Interviewer: The target is a DUF4406 domain-containing protein from Corynebacterium, possibly just one domain of it, and the binder is a nanobody. Residues are numbered sequentially along each chain, not by an antibody scheme.

The target sequence: MTQIAMYLAGPMTGIPEYNYPTFHAAANKFRAAGYTVLSPAEDEYESQLTAPLPENAEHKYDHYLRLGIEKLLKADAVHMLQGWQSSAGATLEHDIAQKLRLAITYEEPPAS

The starting design: EVQLVESGGGLVQAGGSLRLSCVASGIITDDTVLAWYRQPPGNERDWVATIWRGFTKYADSVKGRFTVSRDNAKNTLYLQMNSLEPEDTATYYCWDLNRDIWGQGTLVTVSS

Backbone model:
Amino acid sequence: MTQIAMYLAGPMTGIPEYNYPTFHAAANKFRAAGYTVLSPAEDEYESQLTAPLPENAEHKYDHYLRLGIEKLLKADAVHMLQGWQSSAGATLEHDIAQKLRLAITYEEPPAS
Amino acid sequence: EVQLVESGGGLVQAGGSLRLSCVASGIITDDTVLAWYRQPPGNERDWVATIWRGFTKYADSVKGRFTVSRDNAKNTLYLQMNSLEPEDTATYYCWDLNRDIWGQGTLVTVSS
């Protein structure tokens, strides 16, 4: 049976703990609703964020962006977390998702 | 403030059918990820079904017996439950995953 794989995109750089708690909460929610979830916060590539890193910060950013794009290319759909519009990586991933015609859904603030 | 209200629960004999409704006070669209959960007496909530756009998914325990659908013009999510069994007895909740809000639930009791 084909499972829909949903990639999570949102801000990470400059946020405490690389915003991992937000990504984990979203992953739990969508998995509880029957989705397969691909999260930049969860695999062996992401565990390398804690390893000694190259001294060149530009190469570090490009490396992790490439890893995220690789996961995105495996997805059928994308969920955009709040704040994604202010993240260069997330906005790029959003543009790629649109160009690939992936289904996109968005986190919304609590209803007023 | 968006709110979800379930209805259509009641007492039904095994083998019978019920149709549950969940009406949203705000706009839902094809991009809204909507789900049904149920909580059997004394147990944790269990996922039942999810709908997003034209994609539907079902828990194995209800597959082939339950059908989830939506009518965006009426801001309503439906659950058609056929061939009901005593094990289906539960309070049924709807869940908007984008807003992370739940309804108050509607009780379904299936007598043997």

How do the two sit together?

Designer: Every structure and binding outcome here is a computational prediction, not a measurement. The binder's framework residues Tyr37 and Trp47, with Trp95 and Leu97 of CDR3, meet the end of a target helix, from Lys29 to the loop residue Gly34. In CDR2, Trp52 lies across the target's strands. Asp31 in CDR1 and Asn98 in CDR3 hydrogen bond to the strand carrying target Thr105, and the binder's Arg99 forms a salt bridge with target Glu108.

Interviewer: The first mutation is Val33→Ala, in CDR1. The valine rests against the target's Phe30, Tyr35 and Thr105. What happens?

Designer: It is predicted to destabilize the complex severely, and no reliable binding pose emerges. Alanine lacks valine's two methyl branches, so it probably leaves a gap beside the target's aromatic rings. The starting design remains the incumbent, the best so far, on which each new design is built.

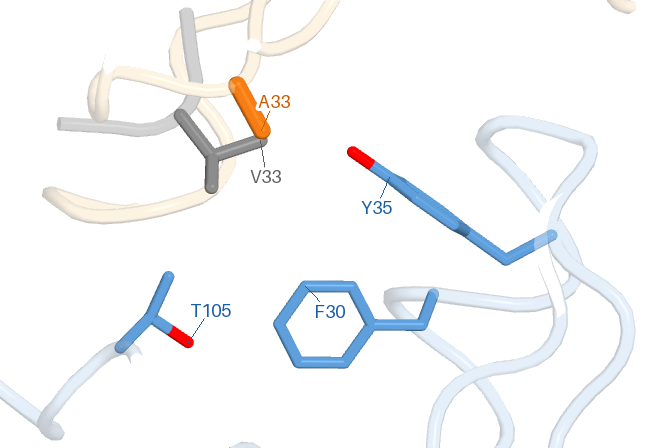
Val33→Ala near target Phe30, Tyr35 and Thr105, with the old side chain in gray, the new one in orange and target residues in blue. In every panel, a dashed line is a polar contact in that particular model; the description keeps to bonds found in a majority of the models.

Interviewer: What about Asp31→Val? The aspartate hydrogen bonds to target Thr105 through its own backbone.

Designer: Valine is predicted to destabilize the complex, and the pose becomes uncertain, so it is dropped. It could in principle make the same backbone bond, but a branched, nonpolar side chain may suit this polar strand edge poorly.

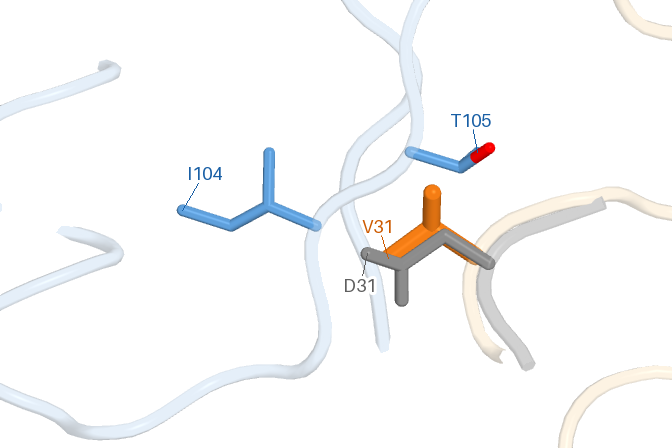
Asp31→Val beside target Ile104 and Thr105.

Interviewer: Next is Val33→Tyr, again at the position touching target Phe30, Tyr35 and Thr105.

Designer: The prediction is a strongly destabilized complex with no dependable pose. A phenol ring is likely too big for this space. With the alanine result, that suggests a close fit around valine, which stays.

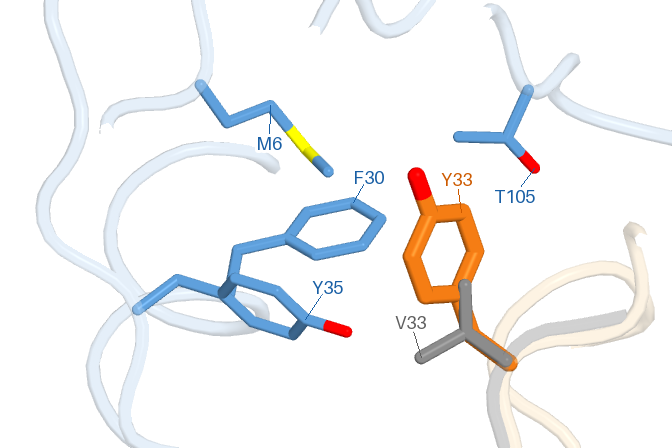
Val33→Tyr laid onto the earlier design's pose, with target Met6, Phe30, Tyr35 and Thr105.

Interviewer: In CDR3, Asp100 only grazes target Lys29. How does Asp100→Glu fare?

Designer: It is predicted to destabilize the complex greatly, leaving the binder without a settled position. The charge is unchanged, and so light a contact doesn't explain the loss. Aspartate may help shape the loop, and it is retained.

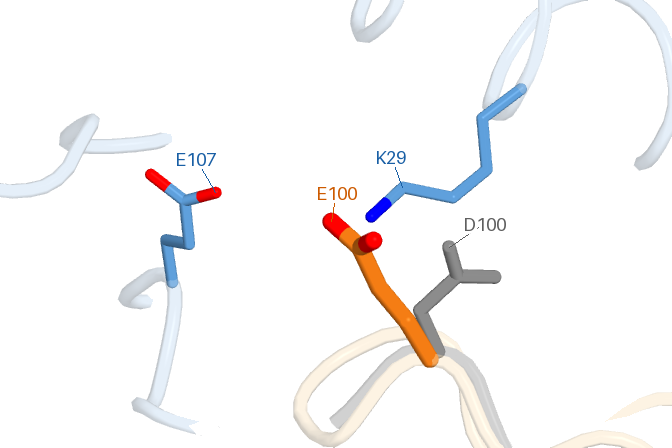
Asp100→Glu laid onto the earlier design's pose, near target Lys29 and Glu107.

Interviewer: Then comes Lys57→Met in CDR2, where the lysine lies against target Gly34.

Designer: This one is predicted to stabilize the complex, and it becomes the incumbent. Methionine keeps the Gly34 contact and also reaches target Tyr35. Elsewhere, the binder's Trp95 gains contact with Ala33, while its Val33 loses Phe30 and its Leu97 loses a backbone hydrogen bond to Lys29. A flexible, uncharged chain probably settles against the aromatic ring more easily than lysine, whose tip needs water.

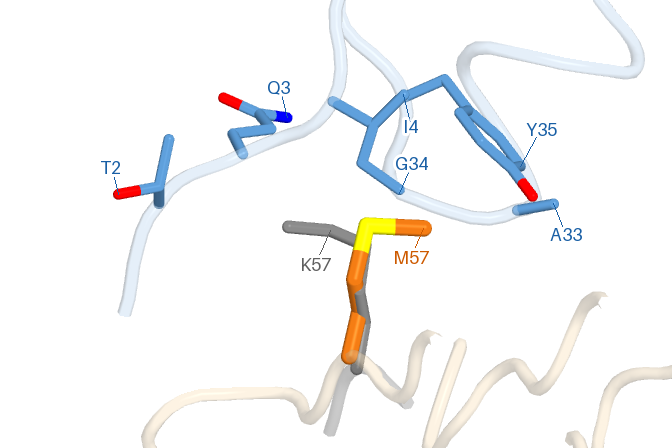
Lys57→Met among target Gln3, Ile4, Gly34 and Tyr35.

Interviewer: In this incumbent, the binder's Val33 leans on target Tyr35. What does Val33→Gly do?

Designer: A large destabilization of the complex is predicted, with no trustworthy pose. Glycine removes the side chain and loosens the backbone, both plausible costs at a snug site. Valine is kept.

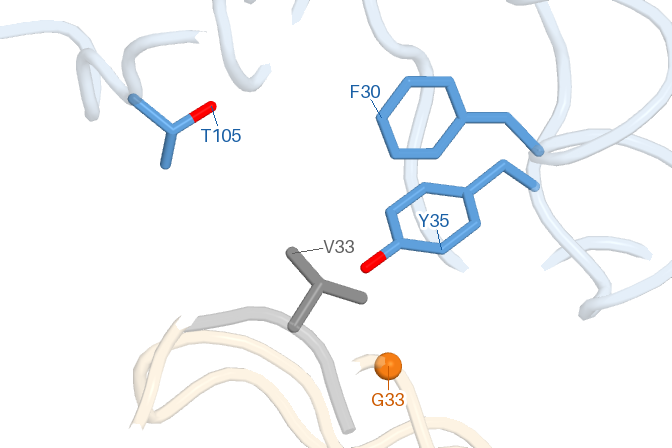
Val33→Gly with target Phe30, Tyr35 and Thr105.

Interviewer: Now a combination, Asp31→Ser/Thr50→Met/Asn98→Val. Asp31 has its backbone bond to target Thr105. Thr50, in CDR2, hydrogen bonds to the backbone of target Ala33 and touches Ala33 and Tyr35. Asn98 now only brushes Thr105, Tyr106 and Glu108.

Designer: Together they are predicted to destabilize the complex sharply, and none is carried forward. There is no clear pose to inspect. Losing the Thr50 hydroxyl could matter, but the three effects can't be separated.

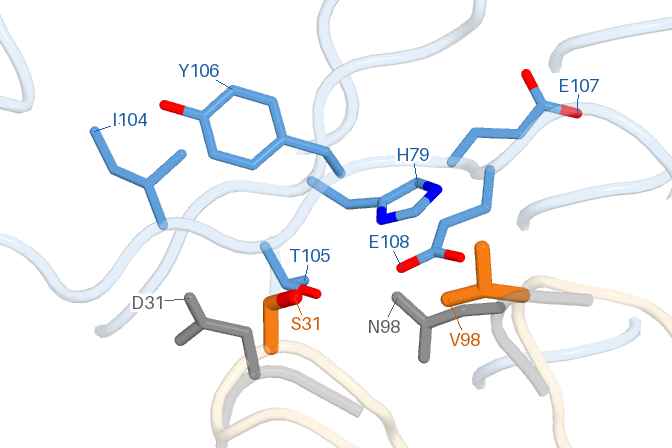
Asn98→Val and Asp31→Ser laid onto the earlier design's pose, near target Thr105, Tyr106 and Glu108.

Interviewer: And Asp31→Glu alone, at the residue whose backbone binds target Thr105?

Designer: Glutamate is predicted to destabilize the complex, so the incumbent stands. The backbone bond survives, and the longer side chain adds no contact. The contacts therefore don't account for the decline, though a negative charge extended toward a region containing target Glu108 might.

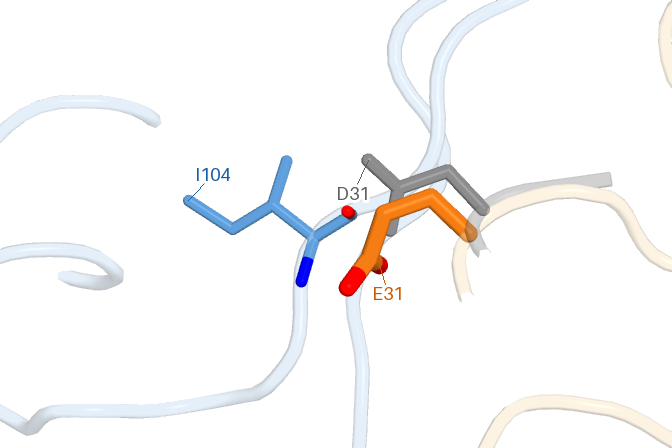
Asp31→Glu beside target Ile104.

Interviewer: Leu97 in CDR3 sits against Lys29 and Phe30 of the target helix. What follows from Leu97→Tyr?

Designer: The complex is predicted to be heavily destabilized, with no convincing pose, and the mutation is set aside. A long, rigid ring probably can't fit where leucine nestles against the helix.

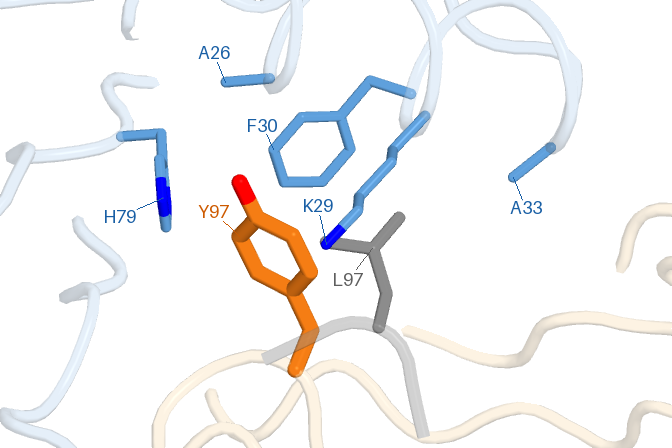
Leu97→Tyr near target Ala26, Lys29, Phe30 and Ala33.

Interviewer: The next design is Val33→Gly/Arg53→Gln/Asp100→Pro. Val33 touches target Tyr35, Arg53 in CDR2 skims Ala103 and Ile104, and Asp100 now rests on Lys29.

Designer: This set is predicted to destabilize the complex drastically, and its pose is unresolved. Glycine at binder position 33 has a large effect by itself, so we learn little about the other two mutations. The incumbent is unchanged.

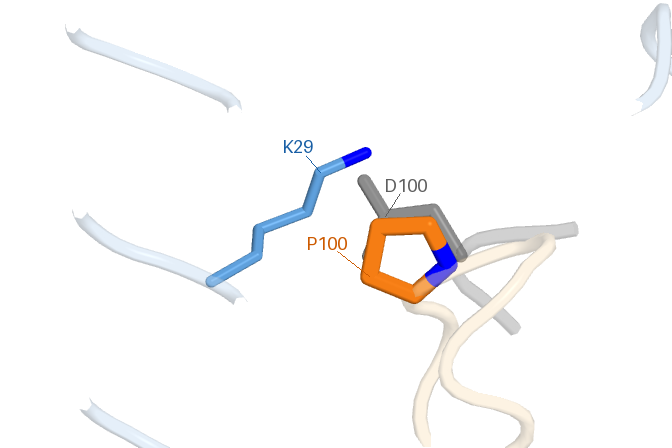
Asp100→Pro laid onto the earlier design's pose, beside target Lys29.

Interviewer: Asp100→Glu comes up again, now with Met57 present and the aspartate lying against target Lys29. What is the outcome?

Designer: Once more it is predicted to destabilize the complex greatly, without a reliable pose. The same result in both backgrounds suggests that aspartate's short reach matters and that negative charge alone isn't enough. Asp100 stays.

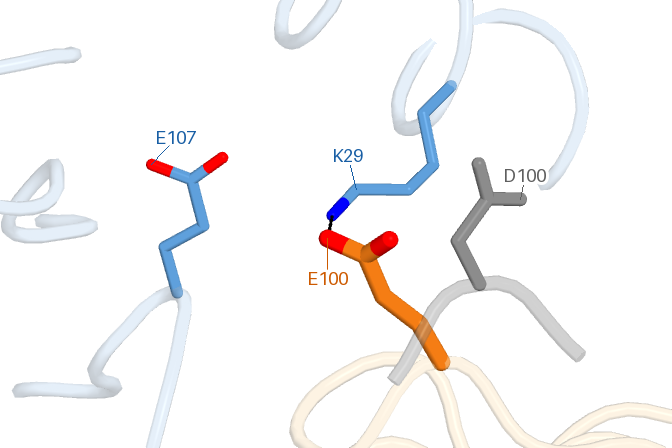
Asp100→Glu near target Lys29 and Glu107.

Interviewer: What of Asp31→Asn? The aspartate's contact is still its backbone bond to target Thr105.

Designer: Asparagine is predicted to stabilize the complex greatly, giving a new incumbent. It keeps that bond, adds hydrogen bonds to target Thr105, Glu108 and the backbone of Tyr106, and fits against Thr105 and Tyr106. The binder's Leu97 also regains its bond to Lys29, although Trp95 loses touch with Ala32 and Ala33. Asparagine is about aspartate's size, but its neutral amide can donate hydrogen bonds. That likely lets it pair with oxygens that a carboxylate would repel.

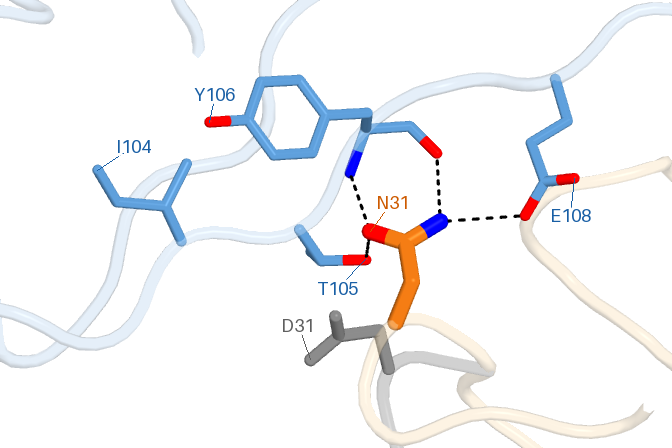
Asp31→Asn with target Ile104, Thr105, Tyr106 and Glu108.

Interviewer: Then there is Asn31→Gln/Trp52→Tyr/Met57→Glu. Asn31 holds the network you just described, Trp52 covers target Met6, Ala77, Ala103, Ile104 and Thr105, and Met57 touches Gly34 and Tyr35.

Designer: The combination is predicted to destabilize the complex substantially and is discarded. Gln31 keeps the backbone bond and touches target Tyr106, but the side-chain hydrogen bonds vanish. Tyr52 bonds to the backbone of Ile104 while losing Ala77. Glu57 gives up Gly34 and Tyr35 for a bond to the backbone of Ile4. The new bonds apparently don't repay the losses, though no single mutation can be blamed.

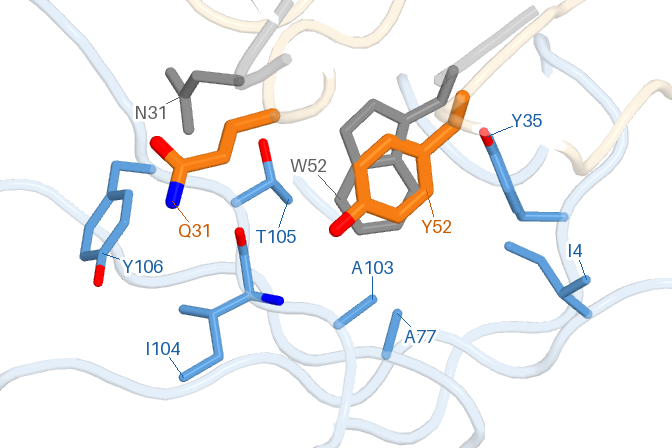
Trp52→Tyr and Asn31→Gln near target Ala77, Ala103, Ile104, Thr105 and Tyr106.

Interviewer: How about Asn31→Arg/Trp52→Thr/Arg53→Tyr? Asn31 and Trp52 start with those same contacts, and Arg53 hydrogen bonds to the backbone of target Ile104.

Designer: These are predicted to destabilize the complex, so the incumbent holds. Arg31 retains only the backbone bond and contact with target Tyr106. Thr52 hardly reaches Tyr35, Tyr53 just grazes Ala103, and the binder's Thr50 loses its packing on Ala33 and Tyr35. Thinner coverage of the strands and fewer hydrogen bonds plausibly share the cost.

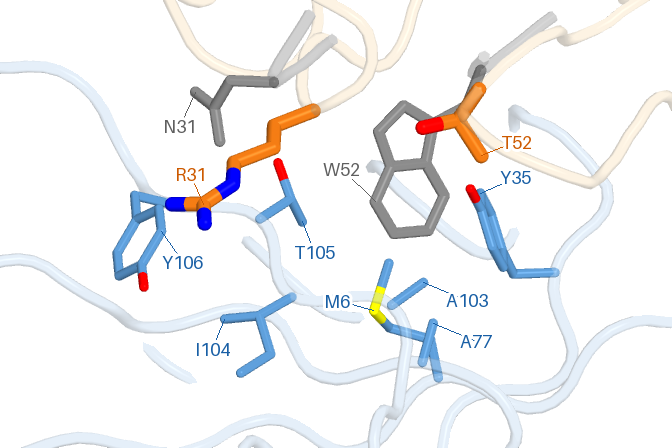
Asn31→Arg and Trp52→Thr with target Met6, Tyr35, Ala103, Thr105 and Tyr106.

Interviewer: Next, Trp52→Leu/Arg53→Ala/Leu97→Val. Trp52 spans the strands and Arg53 binds target Ile104, as before. Leu97 touches Lys29, Phe30 and Ala33, with a backbone bond to Lys29.

Designer: The stability of the complex is predicted to stay about the same, and the incumbent is kept. Leu52 touches only target Ala103, Ala53 has no lasting contact, and Val97 preserves leucine's contacts. The binder's Asn31 trades its side-chain bonds for one to the Ile104 backbone, and Phe55 picks up Ala103. That rearrangement may compensate, so tryptophan isn't indispensable in every setting.

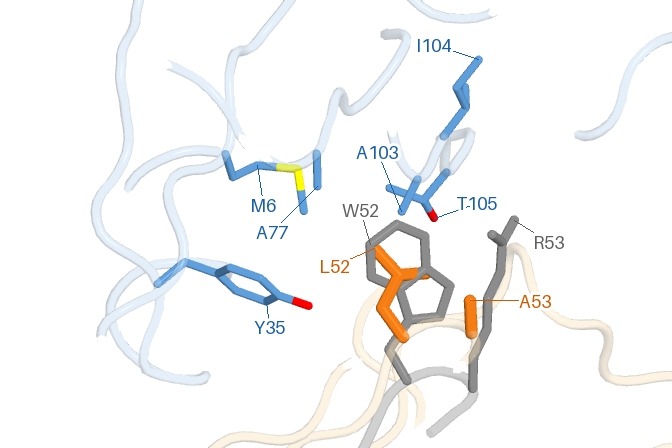
Trp52→Leu and Arg53→Ala near target Met6, Ala77, Ala103, Ile104 and Thr105.

Interviewer: Consider Tyr58→Arg/Leu97→Phe/Arg99→Pro. Tyr58 in CDR2 has a glancing contact with target Met1, and Leu97 sits on the helix. Arg99 has its salt bridge with Glu108 and a hydrogen bond to the backbone of Ser112.

Designer: A major destabilization of the complex is predicted, with no credible pose, and all three are dropped. Phenylalanine may crowd the helix, as tyrosine seems to, while proline can't form the salt bridge and constrains the loop. Their separate contributions are unknown.

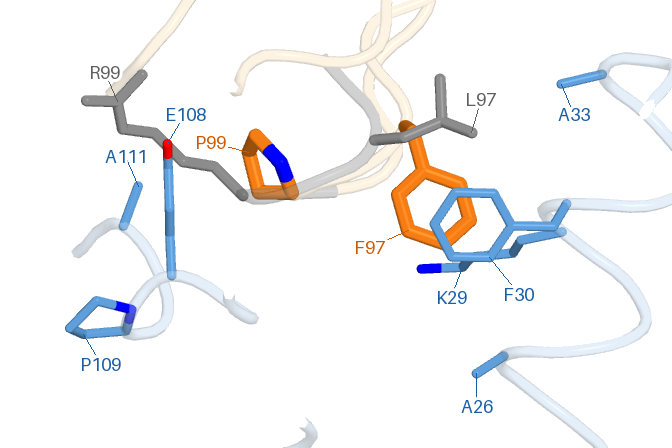
Leu97→Phe and Arg99→Pro with target Lys29, Phe30, Ala33 and Glu108.

Interviewer: And Phe55→Met/Leu97→Val/Asn98→Thr? Phe55 in CDR2 touches target Ile4, Leu97 has the same helix contacts, and Asn98 hydrogen bonds to Thr105, Tyr106 and Glu108.

Designer: This trio is predicted to stabilize the complex, and it takes over as the incumbent. Met55 still touches target Ile4, and Val97 keeps the helix contacts. Thr98 gives up asparagine's bonds, instead bonding to Lys29 through its backbone and resting on Glu108. The binder's Trp95 regains Ala32 and Ala33, while Arg99 loses packing on Glu108 but keeps the salt bridge. CDR3 may sit better on the helix, though the credit belongs to the set.

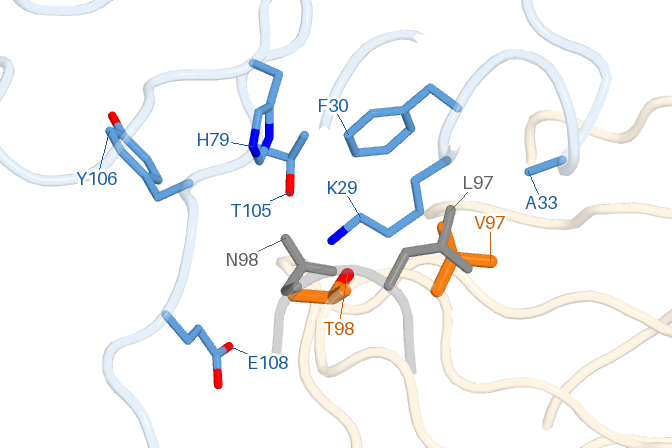
Asn98→Thr and Leu97→Val near target Lys29, Phe30, Ala33, Thr105 and Glu108.

Interviewer: What about Trp52→Ile alone? The tryptophan still covers target Met6, Ala77, Ala103, Ile104 and Thr105.

Designer: It is predicted to destabilize the complex severely, with no firm pose, so tryptophan remains. Isoleucine probably can't cover the same broad patch. Leucine's earlier tolerance may reflect its different branching or the mutations around it.

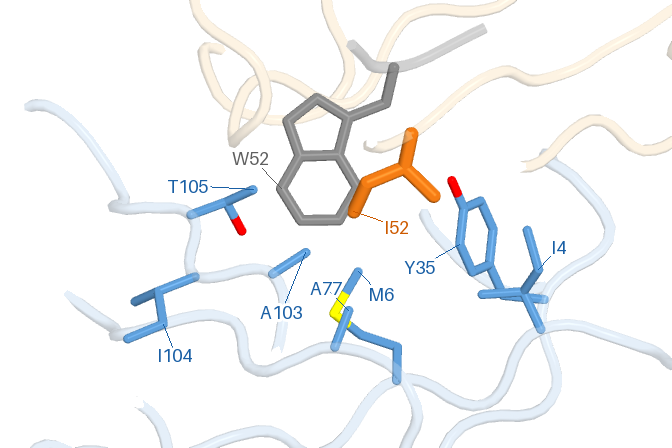
Trp52→Ile with target Met6, Ala77, Ala103, Ile104 and Thr105.

Interviewer: Thr56 in CDR2 makes only faint contact with target Met1. What does Thr56→Ser do?

Designer: It is predicted to leave the stability of the complex essentially unchanged, and it isn't adopted. Serine brushes Met1 just as lightly, so the missing methyl seems to matter little at this edge.

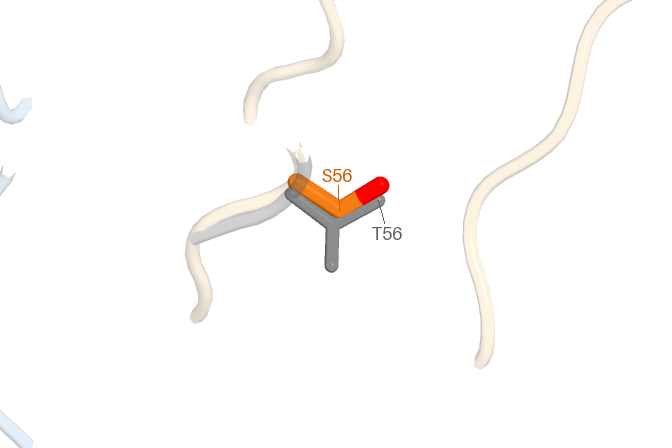
Thr56→Ser, with no target residue close enough to be drawn.

Interviewer: Which design comes out best overall?

Designer: The one carrying Asp31→Asn/Phe55→Met/Lys57→Met/Leu97→Val/Asn98→Thr. Its complex is predicted to be far more stable than the starting one, and its interface is modelled with confidence.

The final sequence: EVQLVESGGGLVQAGGSLRLSCVASGIITDNTVLAWYRQPPGNERDWVATIWRGMTMYADSVKGRFTVSRDNAKNTLYLQMNSLEPEDTATYYCWDVTRDIWGQGTLVTVSS

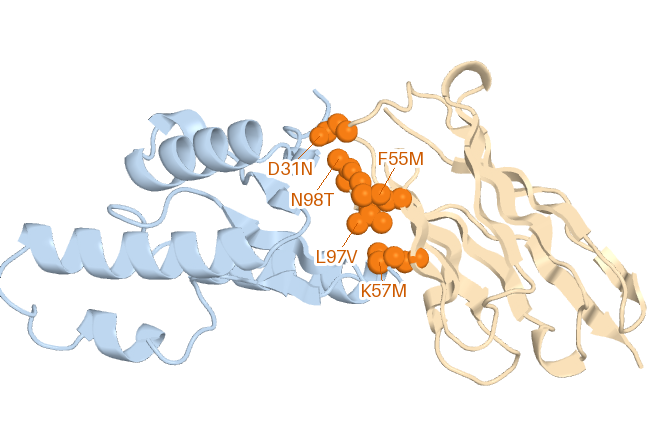
The whole final complex, with the target in pale blue, the binder in pale orange and the side chains that differ from the start as orange spheres.

Interviewer: So what does this target want from a binder?

Designer: At the strand edge around target Thr105, Tyr106 and Glu108, the predictions favor a short, neutral hydrogen bond donor, asparagine at binder position 31. Over the nonpolar patch around target Met6, Ala77 and Ala103, they favor the broad ring of Trp52, with leucine tolerated in one combination. Against target Tyr35, they favor a closely fitting Val33 and an uncharged, flexible Met57.

On the target helix, they favor a modest aliphatic residue at binder position 97, leucine or valine, with Val97 arriving alongside Met55 and Thr98. The best design also keeps Tyr37, Trp47 and Thr50 bonded to the backbone at the helix end, Trp95 and Asp100 against target Lys29, and Arg99 paired with Glu108, though most of these aren't tested singly.

In the binder, the predictions argue against acidic residues or valine at 31, a smaller or much larger residue at 33, isoleucine at 52, aromatic rings at 97 and even the small step to glutamate at 100.